# A helical minibinder against an IS110 family transposase

The target was an IS110 family transposase from Actinomycetes, possibly a single domain of it.

Target sequence: MTSMTVGPTEQVVSRQIIIGVDTHKYAHVAVALDHLGARIAAQHVAANREGYAQLEAWAASLAGNGRVLAYGVEGTGSYGVGLASFLRRAGHRVIEVNRGDRRSRRSNGKSDTLDAEAAARAVLGIARRSRSQPTGPLR

Starting binder: PSPLQTYAKSILRRLEESGVDPKKKARLRRRLEALIRDGEPTKENWEKALEVRDEVFDAIANQ

This is the structural model for those sequences.
Amino acid sequence: MTSMTVGPTEQVVSRQIIIGVDTHKYAHVAVALDHLGARIAAQHVAANREGYAQLEAWAASLAGNGRVLAYGVEGTGSYGVGLASFLRRAGHRVIEVNRGDRRSRRSNGKSDTLDAEAAARAVLGIARRSRSQPTGPLR
Amino acid sequence: PSPLQTYAKSILRRLEESGVDPKKKARLRRRLEALIRDGEPTKENWEKALEVRDEVFDAIANQ
């Protein structure tokens, strides 16, 4: 690592993004989409407070001067509960994702990154509405 | 920059954009700036970052 503490401004990033998260017992996988649905990046973090902070920081760095419009999180009542609570405390918009049909395919060795991307896409339209937190047609 | 420094910068941005009392904002800013300046990603420094994060968001919620 170079000795740079705060790099000079070389490029000002300003994006509105959506983060989808596929949650597991010991780790979470996140995918970022821009507001048009183009995939930007993916990240893996540990399922603990340091990992939640790293995920939040990663998302903030991708958005730059913009913002994270919403996090679509799978399993907010199970493996995703800690992350959802952590994000909500900071005022982030967390939308619960129900992925029943995606779960039926896991016997085929699905990628966690694909599941995280699907979570982001599931909330994309809702996330772009900035007026209120919709309850959404969750099953 | 380290993940810890990046995180502290994101929290500082949220604080600076807030309407938190200027005196309280200055105290919280100093703690975040220390992490940005000396932010080795040790367990201790993550705990400090998470503690100051909680205080920042509590302050924003009470503004």
């Amino acid at each position: 690592m170079t000795s740079m503490t705060v790099g000079p401004t070389e490029q000002v990033v300003s994006r509105q993004i959506i983060i989808g998260v596929d949650t597991h017992k010991y780790a979470h996988v996140a995918v970022a989409l821009d507001h048009l649905g183009a995939r930007i990046a993916a990240q893996h973090v540990a399922a603990n407070r340091e990992g939640y902070a790293q995920l939040e920081a990663w998302a903030a760095s991708l958005a730059g001067n913009g913002r994270v419009l919403a996090y679509g999180v799978e399993g907010t009542g199970s493996y995703g509960v800690g992350l959802a609570s952590f994000l909500r405390r900071a005022g982030h918009r967390v939308i619960e994702v129900n992925r029943g049909d995606r779960r039926s395919r896991r016997s085929n060795g699905k990628s966690d990154t694909l599941d995280a991307e699907a979570a982001a896409r599931a909330v994309l339209g809702i996330a772009r509405r900035s007026r209120s937190q919709p309850t959404g047609p969750l099953r | 920059p380290s993940p810890l420094q990046t995180y502290a910068k994101s929290i500082l941005r949220r604080l600076e954009e807030s309407g938190v009392d200027p005196k309280k904002k200055a105290r919280l800013r100093r703690r975040l700036e220390a992490l940005i300046r000396d932010g080795e990603p040790t367990k201790e420094n993550w705990e400090k970052a998470l503690e100051v994060r909680d205080e920042v968001f509590d302050a924003i919620a009470n503004q």

Nothing was measured: all structures and binding effects described here were computed predictions.

## Helix 1 and the target's alanine-rich surface

The first candidate carried P3R and Y7R in binder helix 1. P3 had grazed target A57, while Y7 lay against target A53, E56 and A57 and hydrogen-bonded to E56. When both substitutions entered the starting design, the initial template, predicted binding was greatly weakened. No reliable pose emerged. Charged side chains may have suited the alanine surface poorly.

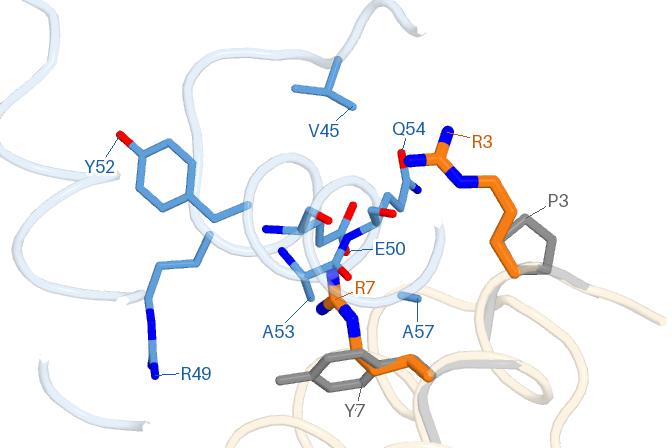
P3R and Y7R overlaid on the template pose near target A53, Q54 and A57, with old side chains gray, new ones orange and target residues blue. These views use one predicted model apiece and draw its polar contacts as dashes; the text counts only contacts that most of the models share.

Y7F alone removed the hydroxyl that bonded to target E56. The binder was expected to bind much less tightly and could not be placed with confidence. In this template, the hydrogen bond apparently mattered.

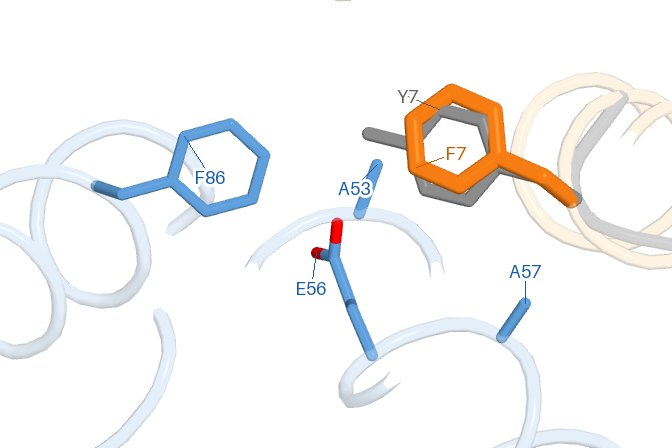
Y7F overlaid on the template pose near target A53, E56, A57 and F86.

## Around target F86 and A90

R14Y and F57W changed the binder's contacts with target A90: R14, in helix 1, had hydrogen-bonded to its backbone, and F57, in helix 3, had rested against it. This candidate was predicted to bind far less avidly than the template. Its pose was uncertain, and either a lost hydrogen bond or crowding could have been responsible.

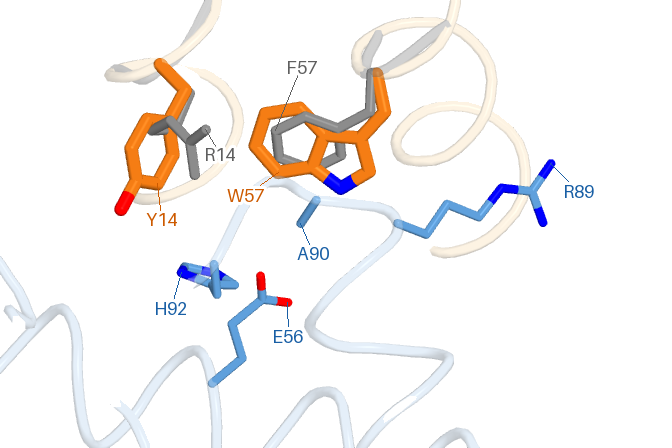
R14Y and F57W overlaid on the template pose near target R89, A90 and H92.

R53Q was paired with F57Y, again beside target A90. Binder R53, in helix 3, had formed a salt bridge with target E56, leaned on target F86 and hydrogen-bonded to its backbone. The pair severely compromised predicted affinity, leaving no dependable pose. Glutamine may have covered F86 poorly, or the added hydroxyl may have been unwelcome.

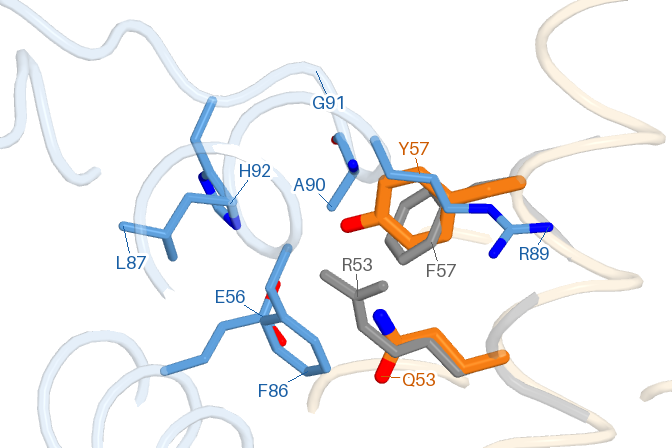
R53Q and F57Y overlaid on the template pose near target E56, F86 and A90.

## The edge of helix 1 and its neighbors

Y7F, removing the bond to target E56, returned alongside K24L, at a helix 2 position with no steady target contact. Modelled binding moved sharply downward relative to the template. The binder again lacked a credible placement, so K24L offered no rescue.

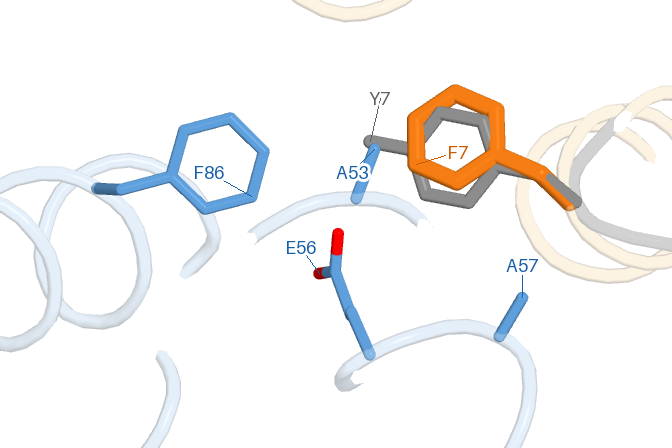
Y7F overlaid on the template pose near target A53, E56, A57 and F86.

P3L replaced the proline that skimmed target A57, and R37A changed a helix 2 residue with no lasting target contact. In the model, the pair appeared to leave the binder better at binding, and it became the template. Binder L3 now nestled against target A57, while binder A37 remained unengaged. Greater hydrophobic coverage was a plausible cause, although neither substitution was tried alone.

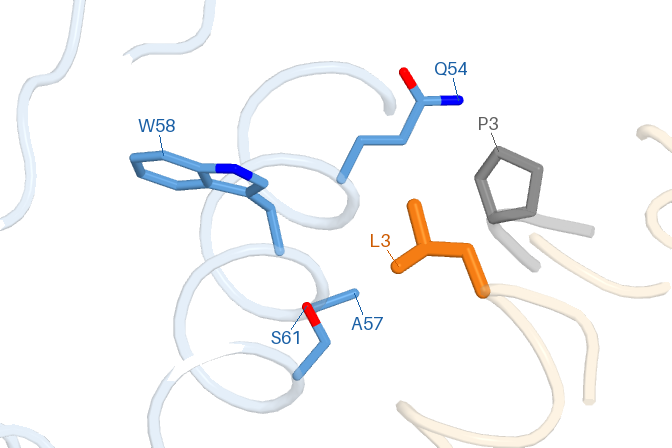
P3L beside target Q54, A57, W58 and S61.

L3Q put a polar side chain of similar size in place of the leucine on target A57. Once it was introduced, predicted binding was greatly weakened. Binder Q3 only brushed target Q54, A57 and W58, suggesting that this position needed a nonpolar surface as well as reach.

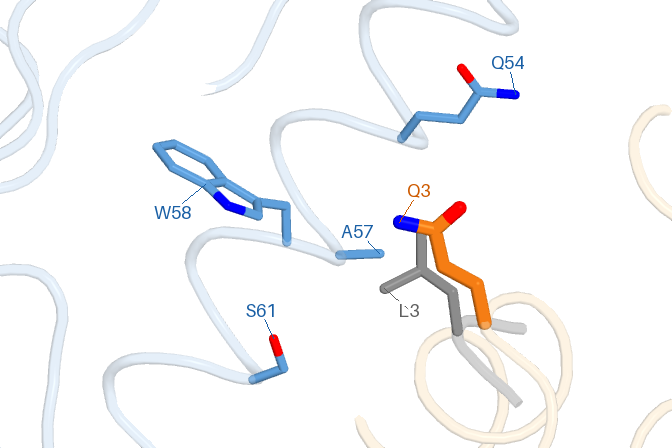
L3Q beside target Q54, A57, W58 and S61.

## Helix 3 against target F86

L50F and R53W placed large rings in binder helix 3. L50 had touched target R49, A53 and F86, and R53 had engaged target E56 and F86. The binder was expected to bind much less tightly, and no trustworthy pose was found. Together, the rings may have overfilled the space around F86.

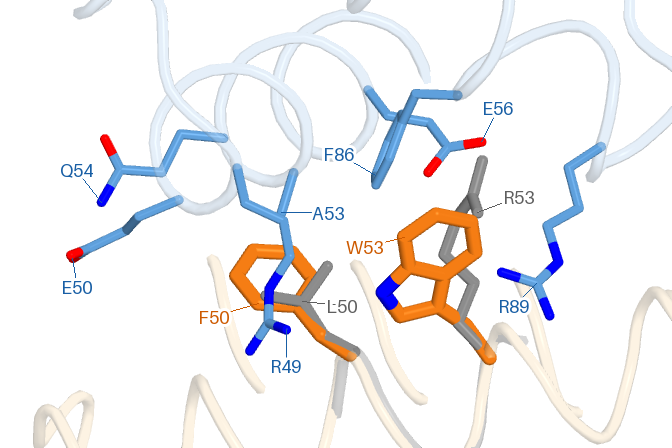
L50F and R53W overlaid on the template pose near target R49, A53, E56 and F86.

R53Y alone replaced the arginine that paired with target E56 and bonded to the target F86 backbone. This candidate was predicted to bind more avidly than the template and succeeded it. Binder Y53 kept the backbone hydrogen bond and lay against target F86 and R89. Tyrosine seemingly combined a donor with a well-sized flat surface, outweighing the lost salt bridge.

Other contacts shifted too. Binder L3 reached target W58, binder T6 met target A57, and binder D54 traded packing against target R89 for a backbone hydrogen bond. Binder L50 left target A53, and binder Y7 lost its hydrogen bond to target E56.

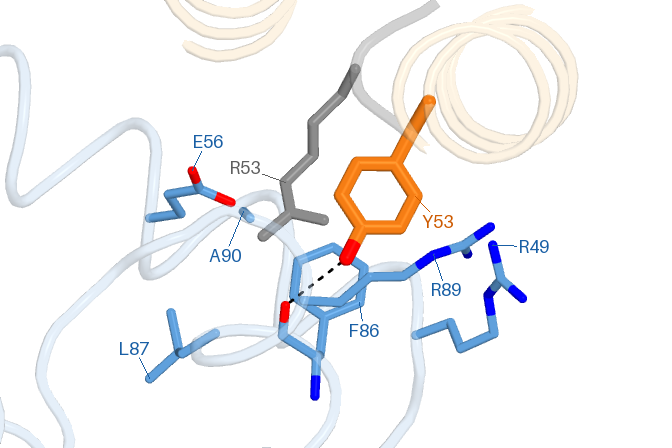
R53Y beside target E56, F86, R89 and A90.

## Along the target helix from E50 to S61

L3P restored proline where leucine had touched target A57 and W58, while W46F shrank a helix 3 ring lying across target E50, A53 and Q54. The pair badly compromised predicted affinity, and the pose became unreliable. Both probably reduced the surface buried against the target helix.

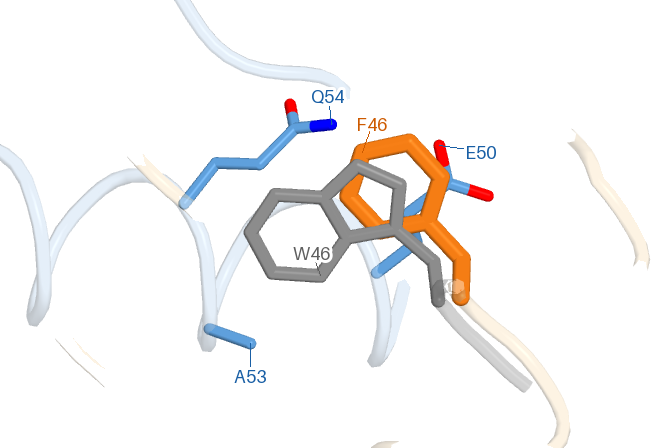
W46F overlaid on the template pose near target E50, A53 and Q54.

T6V and Y7F each removed a hydroxyl from binder helix 1, where T6 had touched target A57 and Y7 had touched target A53, E56 and A57. Modelled binding moved upward, and this candidate became the template. Binder V6 contacted target A57 and S61, and binder F7 settled against target A53 and F86.

Y7F had fared badly earlier, but the tyrosine's bond to target E56 had since disappeared, so its hydroxyl may have become dispensable. Alternatively, valine's nonpolar surface may have paid for the loss.

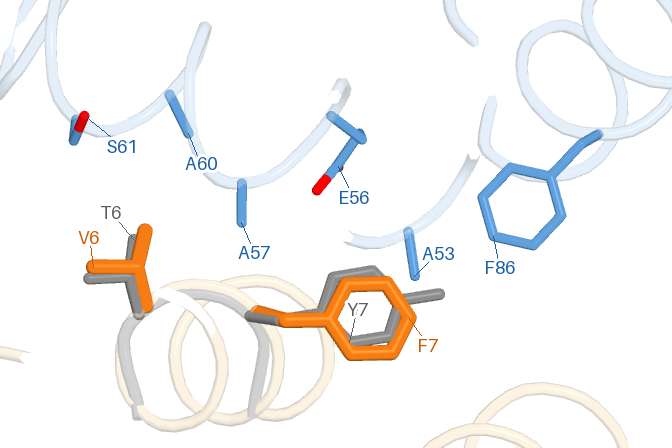
T6V and Y7F beside target A53, A57, S61 and F86.

## The polar rim

S10Y enlarged a helix 1 residue that had only skirted target E56 and A60. D54Y, in helix 3, removed salt bridges to target R49 and R89 and a backbone hydrogen bond to R89. In the model, the binder appeared worse at binding.

Binder Y10 hydrogen-bonded to target E56 and H92 and lay against E56 and A60, while binder Y54 touched target R49, F86 and R89. Binder Y53 gained a hydrogen bond to target E56 but left R89. The new contacts apparently could not replace a negative charge between the arginines, although S10Y may have carried its own cost.

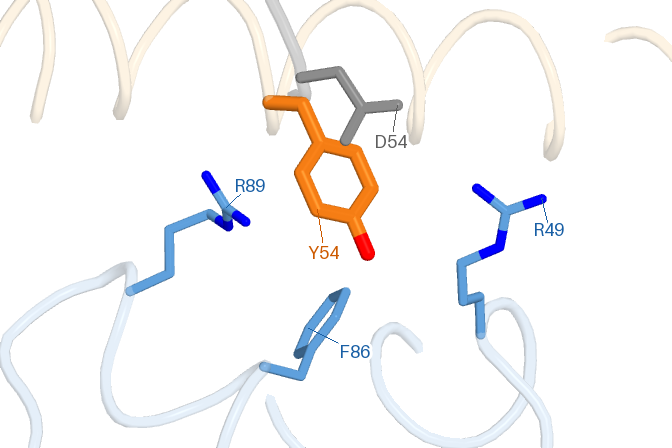
D54Y beside target R49, F86 and R89.

## The nonpolar center and its flanking hydrogen bonds

F7A removed the binder ring that touched target A53 and F86. With this substitution, predicted binding was greatly weakened. Binder A7 scarcely reached target A57, binder L50 lost target F86, and binder Y53 lost both its backbone hydrogen bond and its contact with target R89. The ring therefore seemed to support its neighbors as well.

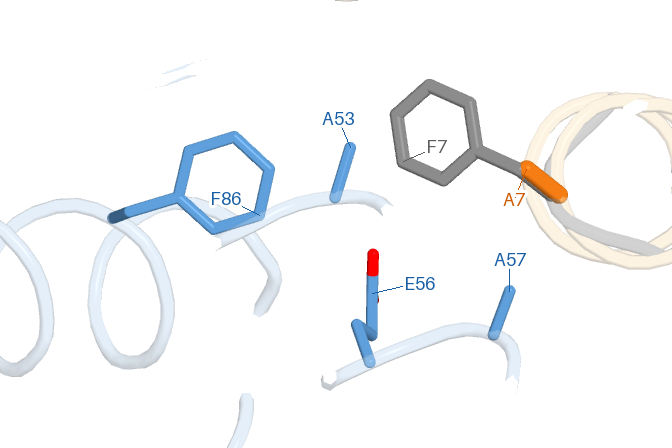
F7A beside target A53, E56, A57 and F86.

R14V removed the donor to the target A90 backbone, and L50D put a charge where leucine had touched target R49, E50 and F86. The binder was expected to bind much less tightly and had no convincing placement. Valine could not supply the hydrogen bond, and aspartate may have been costly to bury near target F86 and E50.

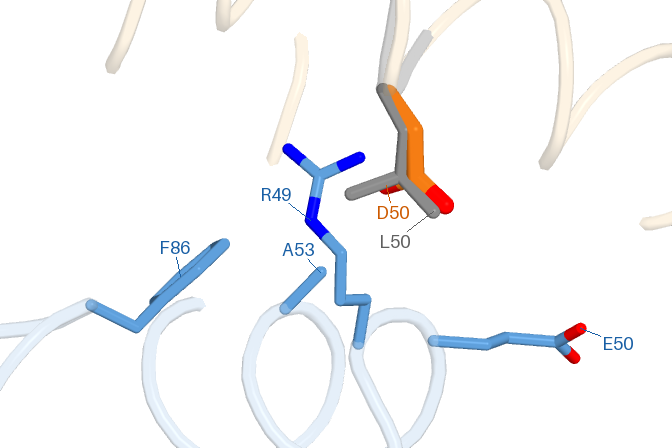
L50D overlaid on the template pose near target R49, E50, A53 and F86.

F7L and W46K replaced binder rings that had covered target A53 and F86, and target E50, A53 and Q54, respectively. This candidate was predicted to bind far less avidly than the template. Its pose was unresolved, perhaps because flexible chains could not reproduce the broad aromatic surfaces.

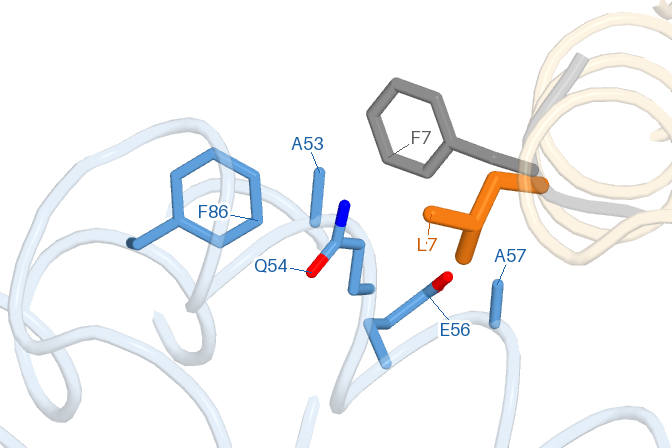
F7L overlaid on the template pose near target A53, E56, A57 and F86.

V6A shortened the binder side chain on target A57 and S61, and R14S shortened the one bonded to target A90. The pair severely compromised predicted affinity, and no firm pose remained. Both replacements may have been too short to reach their partners.

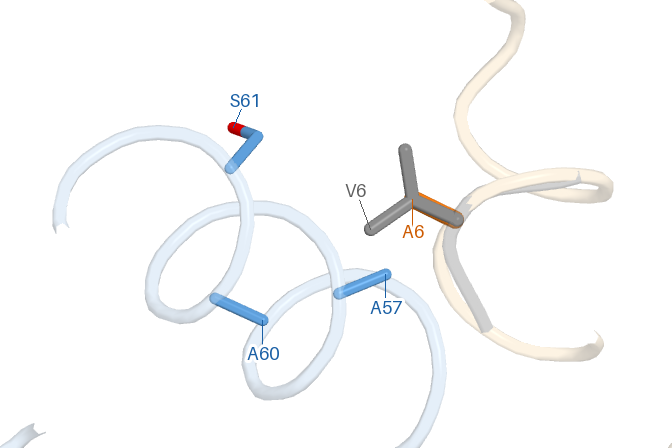
V6A overlaid on the template pose near target A57, A60 and S61.

W46H alone put a smaller, more polar ring in place of the tryptophan on target E50, A53 and Q54. Modelled binding moved steeply downward. Binder H46 made no steady target contact and binder L3 lost target W58, although binder S10 gained a hydrogen bond to target E56. Tryptophan's breadth was probably needed to span this stretch of helix.

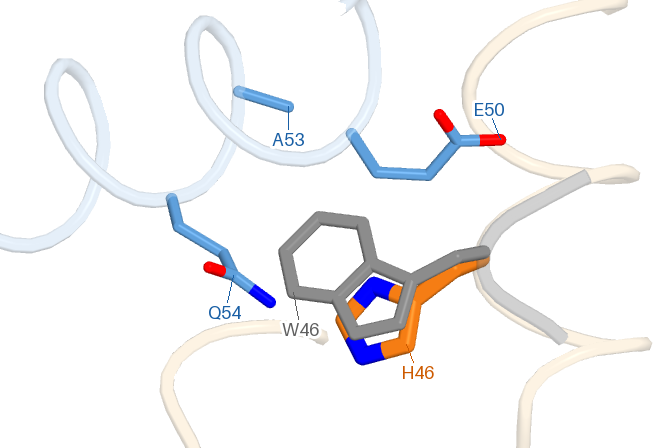
W46H beside target E50, A53 and Q54.

R14L removed the hydrogen bond to target A90, while L50M changed the shape of the side chain against target R49, E50 and F86. In the model, the binder appeared far worse at binding and could not be positioned reliably. Since L50M was conservative, the missing arginine was the likelier cause, though this was not isolated.

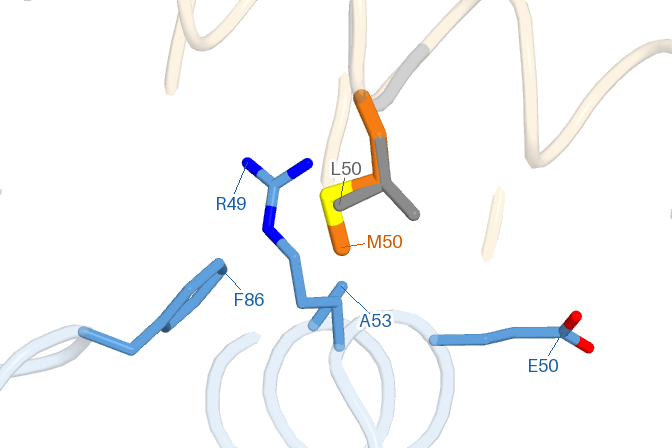
L50M overlaid on the template pose near target R49, E50, A53 and F86.

R14L, again at the target A90 contact, was combined with D54E, which lengthened the acid that paired with target R49 and R89. When both entered the template, predicted binding was greatly weakened, with no secure pose. The charge at binder position 54 was preserved, which again pointed to R14, although glutamate might have misplaced the carboxylate.

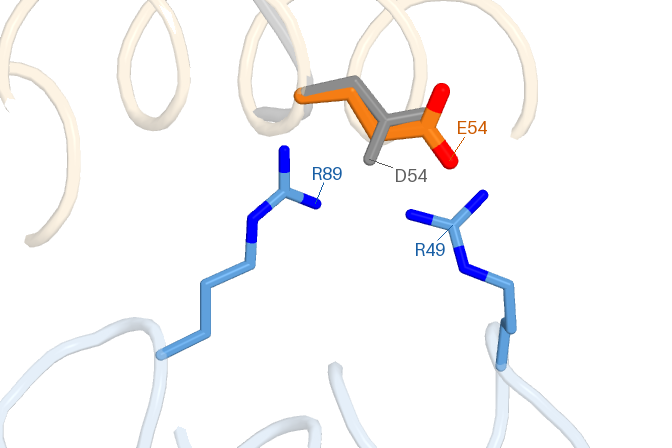
D54E overlaid on the template pose near target R49 and R89.

## What the target wanted from a binder

The best design carried P3L, T6V, Y7F, R37A and R53Y. It was predicted to bind far better than the starting design, with a confidently modelled interface.

Final binder: PSLLQVFAKSILRRLEESGVDPKKKARLRRRLEALIADGEPTKENWEKALEVYDEVFDAIANQ

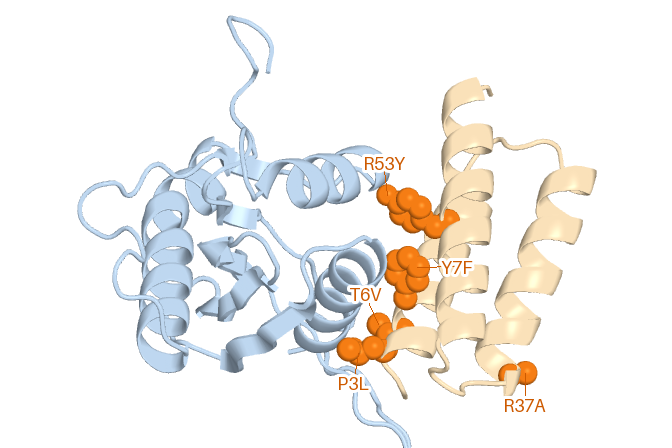
The final complex, with the target pale blue, the binder pale orange and side chains that differ from the start as orange spheres.

The predictions favored nonpolar coverage of the target's alanine-rich helix and neighboring F86. In binder helix 1, that meant leucine at 3 against target A57 and W58, valine at 6 against A57 and S61, and an aromatic ring at 7 against A53 and F86. Phenylalanine served there only in a design that also had V6 and Y53. In binder helix 3, it meant tryptophan at 46 across target E50, A53 and Q54, leucine at 50 beside F86, and phenylalanine at 57 against R89 and A90.

Around this center, the predictions favored well-placed polar groups: binder Y53 bonded to the target F86 backbone, binder R14 to the target A90 backbone, and binder D54 between target R49 and R89. Binder D58 also paired with target R89 but was never varied. The evidence for binder positions 6, 14, 50, 54 and 57 came only from paired substitutions.

The predictions argued against a polar residue at binder position 3, against shrinking the rings at 7 or 46, and against removing a hydroxyl that still made a hydrogen bond. More tentatively, they discouraged replacing binder R14 or D54 and crowding large rings around target F86.